Side-chain substitutions in a nanobody designed against a HipA N-terminal subdomain 1 protein

The target was a bacterial HipA N-terminal subdomain 1 domain-containing protein: MGRIANVYYQGRLAGELEEVSNVEYTFAYSESYLIDGVPISFLLPLRQEPYTSEELLPFFDNLVSEGWLQKMQSQYQNIDEHDRFGLLVSNGKDLVGAVTVEPREAEDGTEE

The starting nanobody, numbered sequentially along its chain, was: QVQLVETGGGLVQAGGSLRLSCAASGNISSIYEMGWFRQAPGKQRELVAAILTNGSAAYADSVKGRFTISRDNTKGSVYLQMNSLKPEDTAVYYCAAKVLEGRSVATDYWGRGTQVTVSS

All structures and effects described here were obtained by computation, not measured in experiments.

The first variant changed the nanobody's glutamate 33 to aspartate, alanine 50 to tyrosine and lysine 98 to tryptophan. In CDR1, Glu33 had hydrogen-bonded to the target's Ser41 and Phe42 backbone, while Ala50 in CDR2 lay against target Phe42 and Leu43. Lys98, in CDR3, had hydrogen-bonded to the target's Tyr9 and Pro39 backbone and rested on Ser41 and Phe42. Predicted affinity decreased sharply, and no reliable complex could be modelled. A shorter acid may have fallen short of its partners, or the new rings may have crowded the site, but these effects could not be separated.

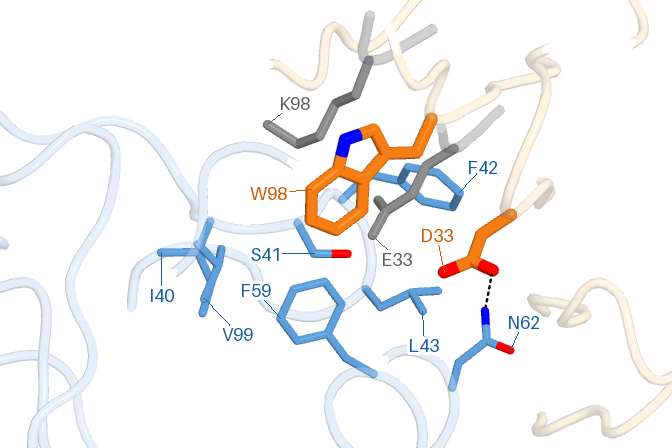
Lysine 98 to tryptophan and glutamate 33 to aspartate near target Ser41 and Phe42, with old side chains gray, new ones orange and target residues blue. In every panel, a dashed line is a polar contact in that particular model; only those that persist from model to model count as bonds in the text.

The second variant took glutamate 33 to tyrosine and lysine 98 to isoleucine, replacing both charged side chains that bonded to the target's Pro39 to Phe42 stretch. It was expected to be a much weaker binder, and its placement was uncertain. Isoleucine has no side-chain hydrogen-bond donor and tyrosine is a poor mimic of a carboxylate, so lost polar anchoring was a plausible cause.

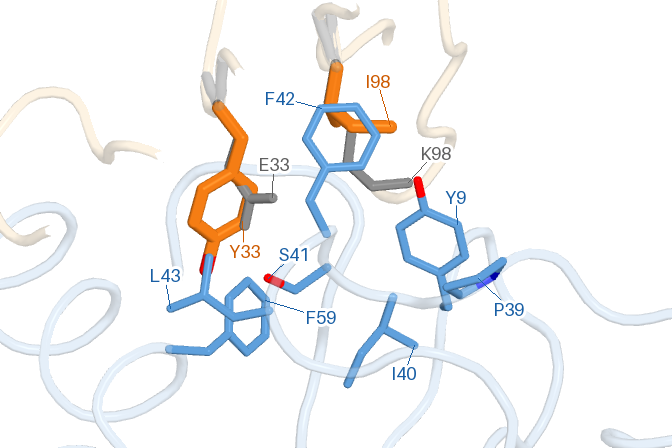
Glutamate 33 to tyrosine and lysine 98 to isoleucine, laid onto the earlier pose near target Tyr9, Ser41 and Phe42.

Next, glutamate 33 to phenylalanine was paired with alanine 106 to tyrosine. Glu33 had engaged target Ser41 and Phe42, and Ala106 in CDR3 had bonded through its backbone to target Gln10. A large predicted loss followed, with no dependable pose. Phenylalanine cannot accept the glutamate's hydrogen bonds, although the added bulk at 106 may also have mattered.

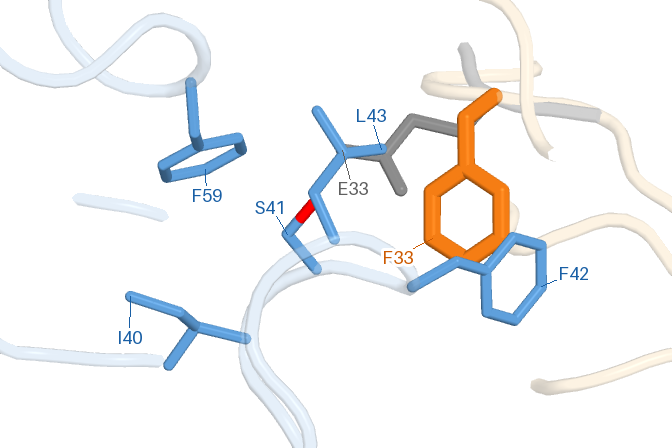
Glutamate 33 to phenylalanine, laid onto the earlier pose beside target Ser41 and Phe42.

Tyrosine 32 to leucine altered a CDR1 residue that had no consistent contact with the target. Predicted affinity increased, and this variant replaced the starting design as the current lead. Leu32 settled against target Gly97. Glycine leaves its backbone exposed, and a branched aliphatic side chain probably fitted that surface more closely than the aromatic ring had.

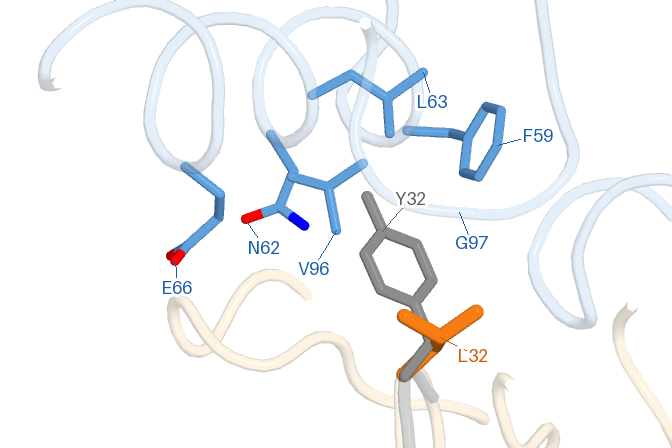
Tyrosine 32 to leucine beside target Val96 and Gly97.

On this background, lysine 98 to leucine was combined with valine 105 to glycine. Lys98 had bonded to target Tyr9 and Pro39, whereas Val105 in CDR3 only grazed target Gln10 and Ala98. The variant was expected to bind far more weakly and could not be placed with confidence. Leucine lacks the amine that made those bonds, and glycine may additionally have loosened the loop.

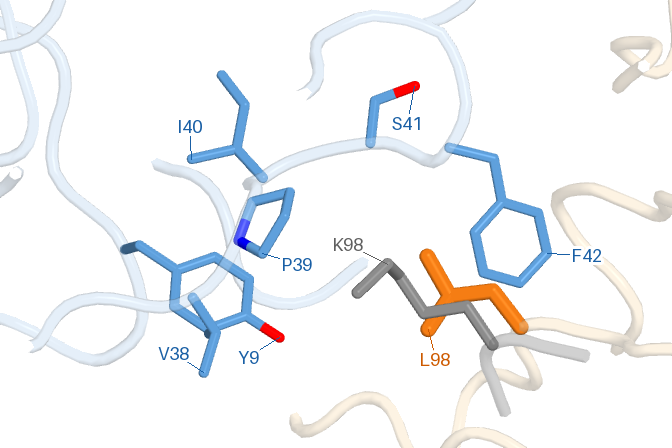
Lysine 98 to leucine near target Tyr9, Pro39 and Phe42.

Another variant changed leucine 32 to valine, alanine 97 to glutamine and serine 104 to tryptophan. Leu32 had rested on target Gly97, while in CDR3 Ala97 brushed target Phe42 and Ser104 lay at the fringe of target Gln10, Gly97 and Ala98. The result was a predicted loss. Trp104 reached target Thr100 and Gln97 stayed peripheral, but Val32 made no sustained contact and Lys98 no longer lay against target Ser41. Valine was perhaps too short to stand in for leucine, though its effect was not isolated.

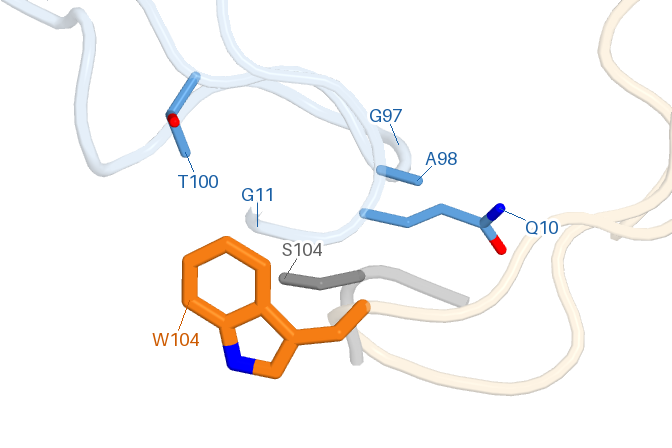
Serine 104 to tryptophan near target Gln10, Ala98 and Thr100.

Methionine 34 to phenylalanine, in CDR1, and alanine 97 to phenylalanine involved residues that only skimmed target Phe42. Predicted affinity was essentially unchanged, and the current lead was retained. Neither ring made more than slight contact with Phe42, suggesting that these side chains were not directed at the target.

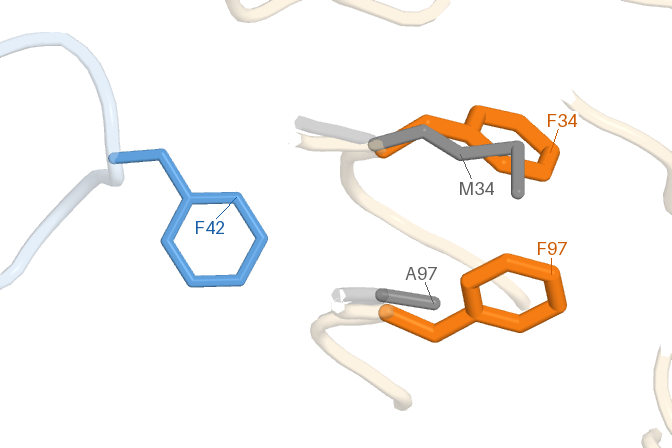
Methionine 34 and alanine 97, each changed to phenylalanine, with target Phe42.

Alanine 58 to phenylalanine was then tested with alanine 97 to isoleucine and lysine 98 to valine. Ala58 in CDR2 had lain on target Leu43, Ala97 had been marginal to Phe42, and Lys98 had bonded to Tyr9 and Pro39. Predicted affinity fell steeply. Phe58 added contact with target Pro58 and Ile97 remained marginal, but Val98 touched only Phe42 and formed no hydrogen bonds. The nanobody's Ala50 and Asp108 also lost their hold on Phe42, as did its Leu47 on target Pro45. The new hydrophobic contact apparently could not offset this wider loosening.

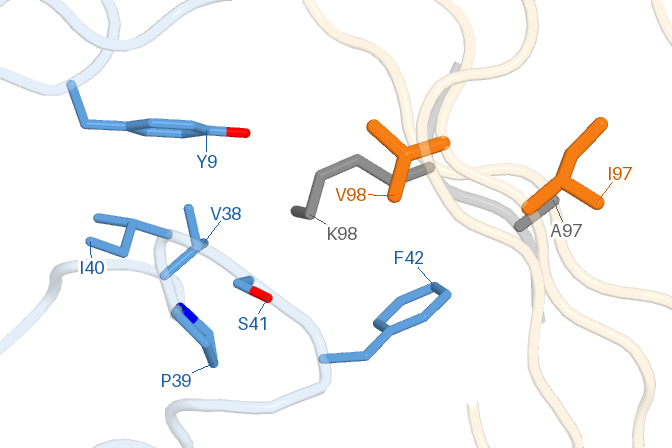
Lysine 98 to valine and alanine 97 to isoleucine near target Tyr9, Pro39 and Phe42.

A further variant changed glycine 35, isoleucine 51 and leucine 100 each to methionine. Gly35 and Ile51 had lightly touched target Phe42 and Leu43, respectively, and Leu100 in CDR3 had lain against target Gly97. This was expected to be a far weaker binder, and modelling gave no trustworthy arrangement. A long side chain at 35 might have filled space needed by Phe42, but the contacts did not establish a cause.

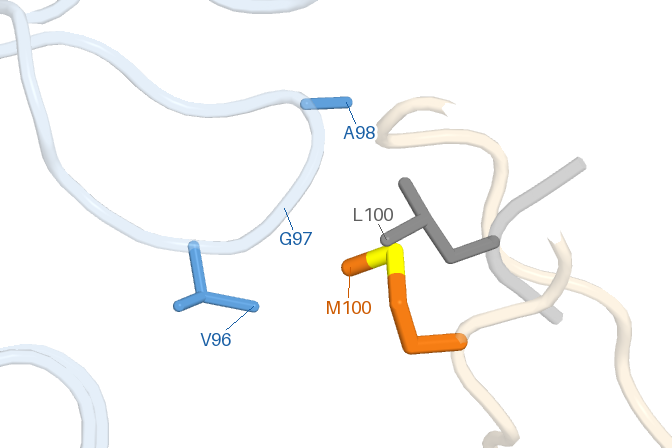
Leucine 100 to methionine near target Val96, Gly97 and Ala98.

Asparagine 54 to aspartate was introduced together with lysine 98 to arginine. Asn54 in CDR2 had hydrogen-bonded to Asn62 in a target helix, and Lys98 had bonded to Tyr9 and Pro39 while resting on Ser41 and Phe42. The pair produced a predicted gain, and both were carried into the current lead. Asp54 preserved the contact with Asn62. Arg98 gave up Ser41 but kept the other partners and added a hydrogen bond to the target's Ile40 backbone. Its broad guanidinium group is well suited to bridging neighbouring carbonyls, a plausible source of the gain, although neither substitution was tested alone.

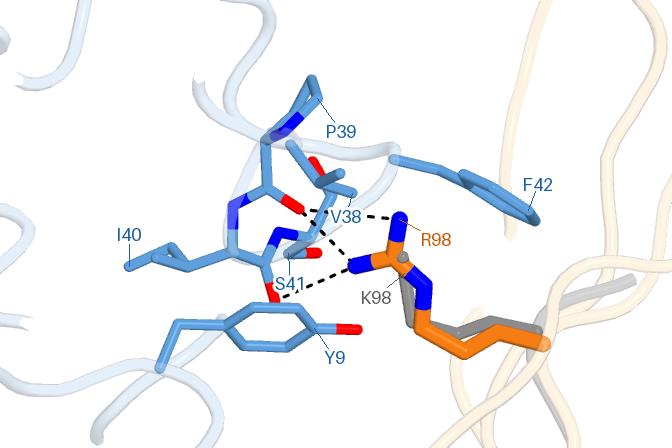
Lysine 98 to arginine beside target Tyr9, Pro39, Ile40 and Phe42.

The following variant comprised methionine 34 to phenylalanine, alanine 96 to isoleucine and arginine 98 to valine. Met34 had grazed target Phe42, Ala96 in CDR3 had sat against it, and Arg98 had bonded to Tyr9, Pro39 and Ile40. A large predicted loss resulted, and the binding mode was unresolved. Since phenylalanine at 34 had been tolerated earlier, the missing arginine bonds or crowding at 96 were likelier explanations.

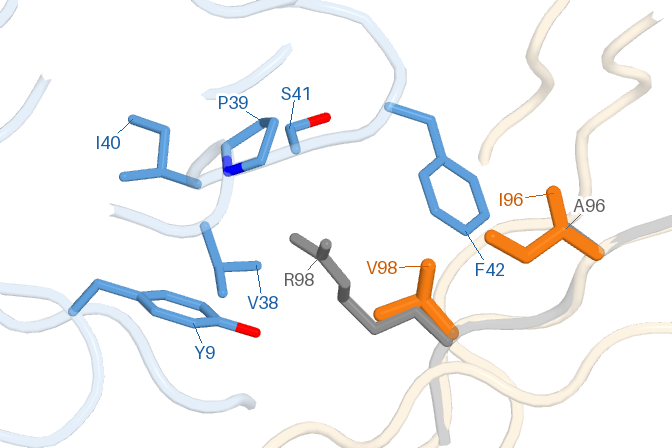
Arginine 98 to valine and alanine 96 to isoleucine, laid onto the earlier pose near target Tyr9, Ile40 and Phe42.

Alanine 106 to aspartate was examined alone, at the residue whose backbone bonded to target Gln10. There was no appreciable change in predicted affinity, so the current lead stood. Asp106 kept that bond, hydrogen-bonded to the target's Tyr9 and Ala98 backbone, and nestled against Tyr9, Gly97 and Ala98. The cost of stripping water from a carboxylate may have cancelled the benefit of these contacts.

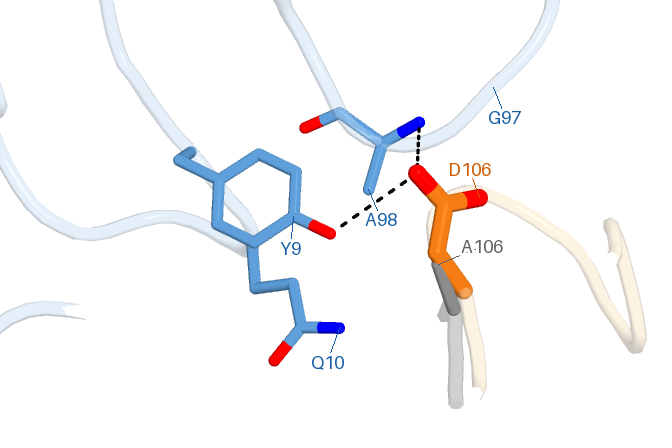
Alanine 106 to aspartate among target Tyr9, Gln10, Gly97 and Ala98.

Alanine 96 to asparagine replaced a methyl group that lay against target Phe42. Predicted affinity decreased. Asn96 still met the ring, but Arg98 lost its bond to the target's Ile40 backbone and the nanobody's Leu47 left target Pro45. A larger, polar side chain probably fitted poorly beside Phe42 and nudged the surrounding interface out of place.

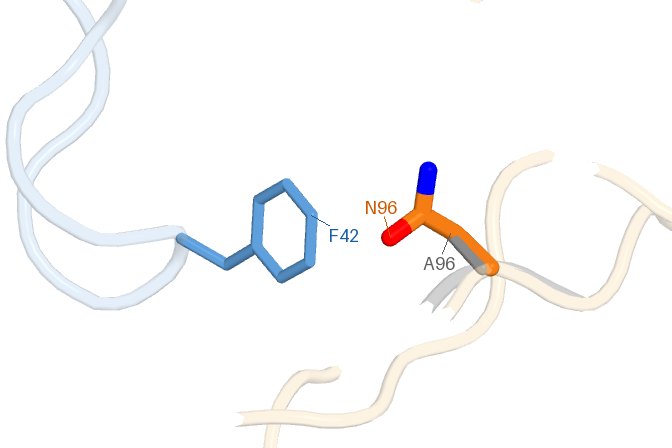
Alanine 96 to asparagine beside target Phe42.

Glutamate 33 to threonine and alanine 50 to tyrosine both affected residues in contact with target Phe42, with Glu33 also bonding to Ser41. The variant was expected to be a much weaker binder and yielded no convincing pose. Threonine was probably too short to reproduce the glutamate's bonds, and tyrosine may have obstructed Phe42; either could have sufficed.

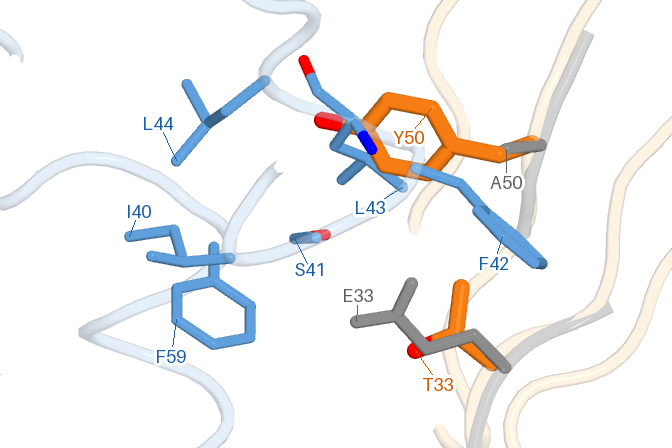
Glutamate 33 to threonine and alanine 50 to tyrosine, laid onto the earlier pose near target Ser41, Phe42 and Leu43.

Within CDR3, leucine 100 to alanine was combined with alanine 106 to aspartate and threonine 107 to glutamine. Leu100 had rested on target Gly97, Ala106 had bonded to Gln10, and Thr107 had no regular partner. Predicted affinity increased, and all three entered the current lead. Asp106 made the same contacts as when tested alone, Ala100 only brushed Gly97, and Gln107 stayed clear of the target. Elsewhere, Leu32 extended onto target Val96 and Thr53 gained a hydrogen bond to target Asn62, although Asp54 came close to the like-charged target Asp61. Because Asp106 alone had been neutral, the gain seemed to require at least one of the other substitutions, perhaps because trimming residue 100 let the loops settle closer.

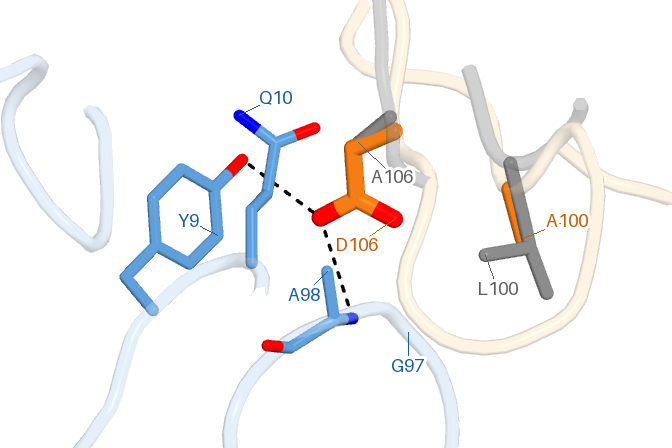
Alanine 106 to aspartate and leucine 100 to alanine near target Tyr9, Gln10, Gly97 and Ala98.

Glutamate 33 to threonine was also tested with aspartate 54 to asparagine and alanine 97 to lysine. Glu33 had bonded to target Ser41 and Phe42, Asp54 had engaged Asn62 close to Asp61, and Ala97 had skimmed Phe42. The predicted loss was large. Asn54 removed the like-charge pairing and added a backbone bond to Asn62, and Lys97 remained peripheral. Thr33 touched Phe42 but made none of the glutamate's hydrogen bonds, the most likely reason for the decline.

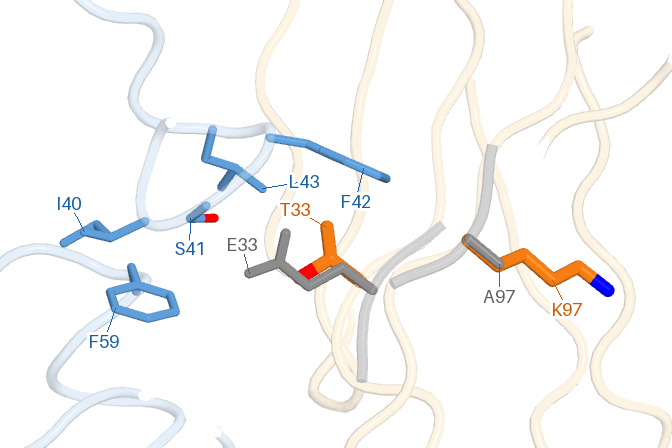
Glutamate 33 to threonine and alanine 97 to lysine near target Ser41 and Phe42.

The best design overall carried Leu32, Asp54, Arg98, Ala100, Asp106 and Gln107. It had a confidently modelled interface and was expected to be a much stronger binder than the starting nanobody. Its sequence was: QVQLVETGGGLVQAGGSLRLSCAASGNISSILEMGWFRQAPGKQRELVAAILTDGSAAYADSVKGRFTISRDNTKGSVYLQMNSLKPEDTAVYYCAARVAEGRSVDQDYWGRGTQVTVSS

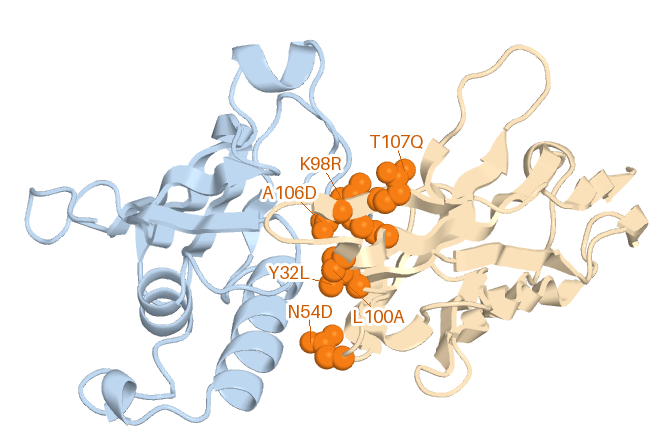
The final complex, with the target pale blue, the nanobody pale orange and side chains that differ from the start shown as orange spheres.

Taken together, the predictions favored a binder that enclosed the target's Phe42 and satisfied the polar groups of its loop. This meant glutamate at nanobody position 33, bonding to Ser41 and the Phe42 backbone, and a long, positively charged donor at 98, with arginine reaching Tyr9 and the Pro39 and Ile40 backbone. Every variant that replaced Glu33, or put a hydrophobic residue at 98, showed a large predicted loss, although each also carried other substitutions. Around Phe42 and Leu43, the favored arrangement kept small alanines at nanobody positions 50, 58 and 96, alongside framework Phe37, CDR2 Leu52 and CDR3 Asp108.

At the edges, the predictions favored leucine at 32 against target Val96 and Gly97, and short polar residues at 53 and 54 facing the helix bearing Asn62 and Glu66. Aspartate at 106 bonded to the target's Tyr9 and Ala98 but accompanied a predicted gain only with alanine at 100 and glutamine at 107. The models argued against removing the polar anchors at 33 and 98, enlarging the small residues that lined Phe42, or assuming that extra contacts would by themselves raise predicted affinity.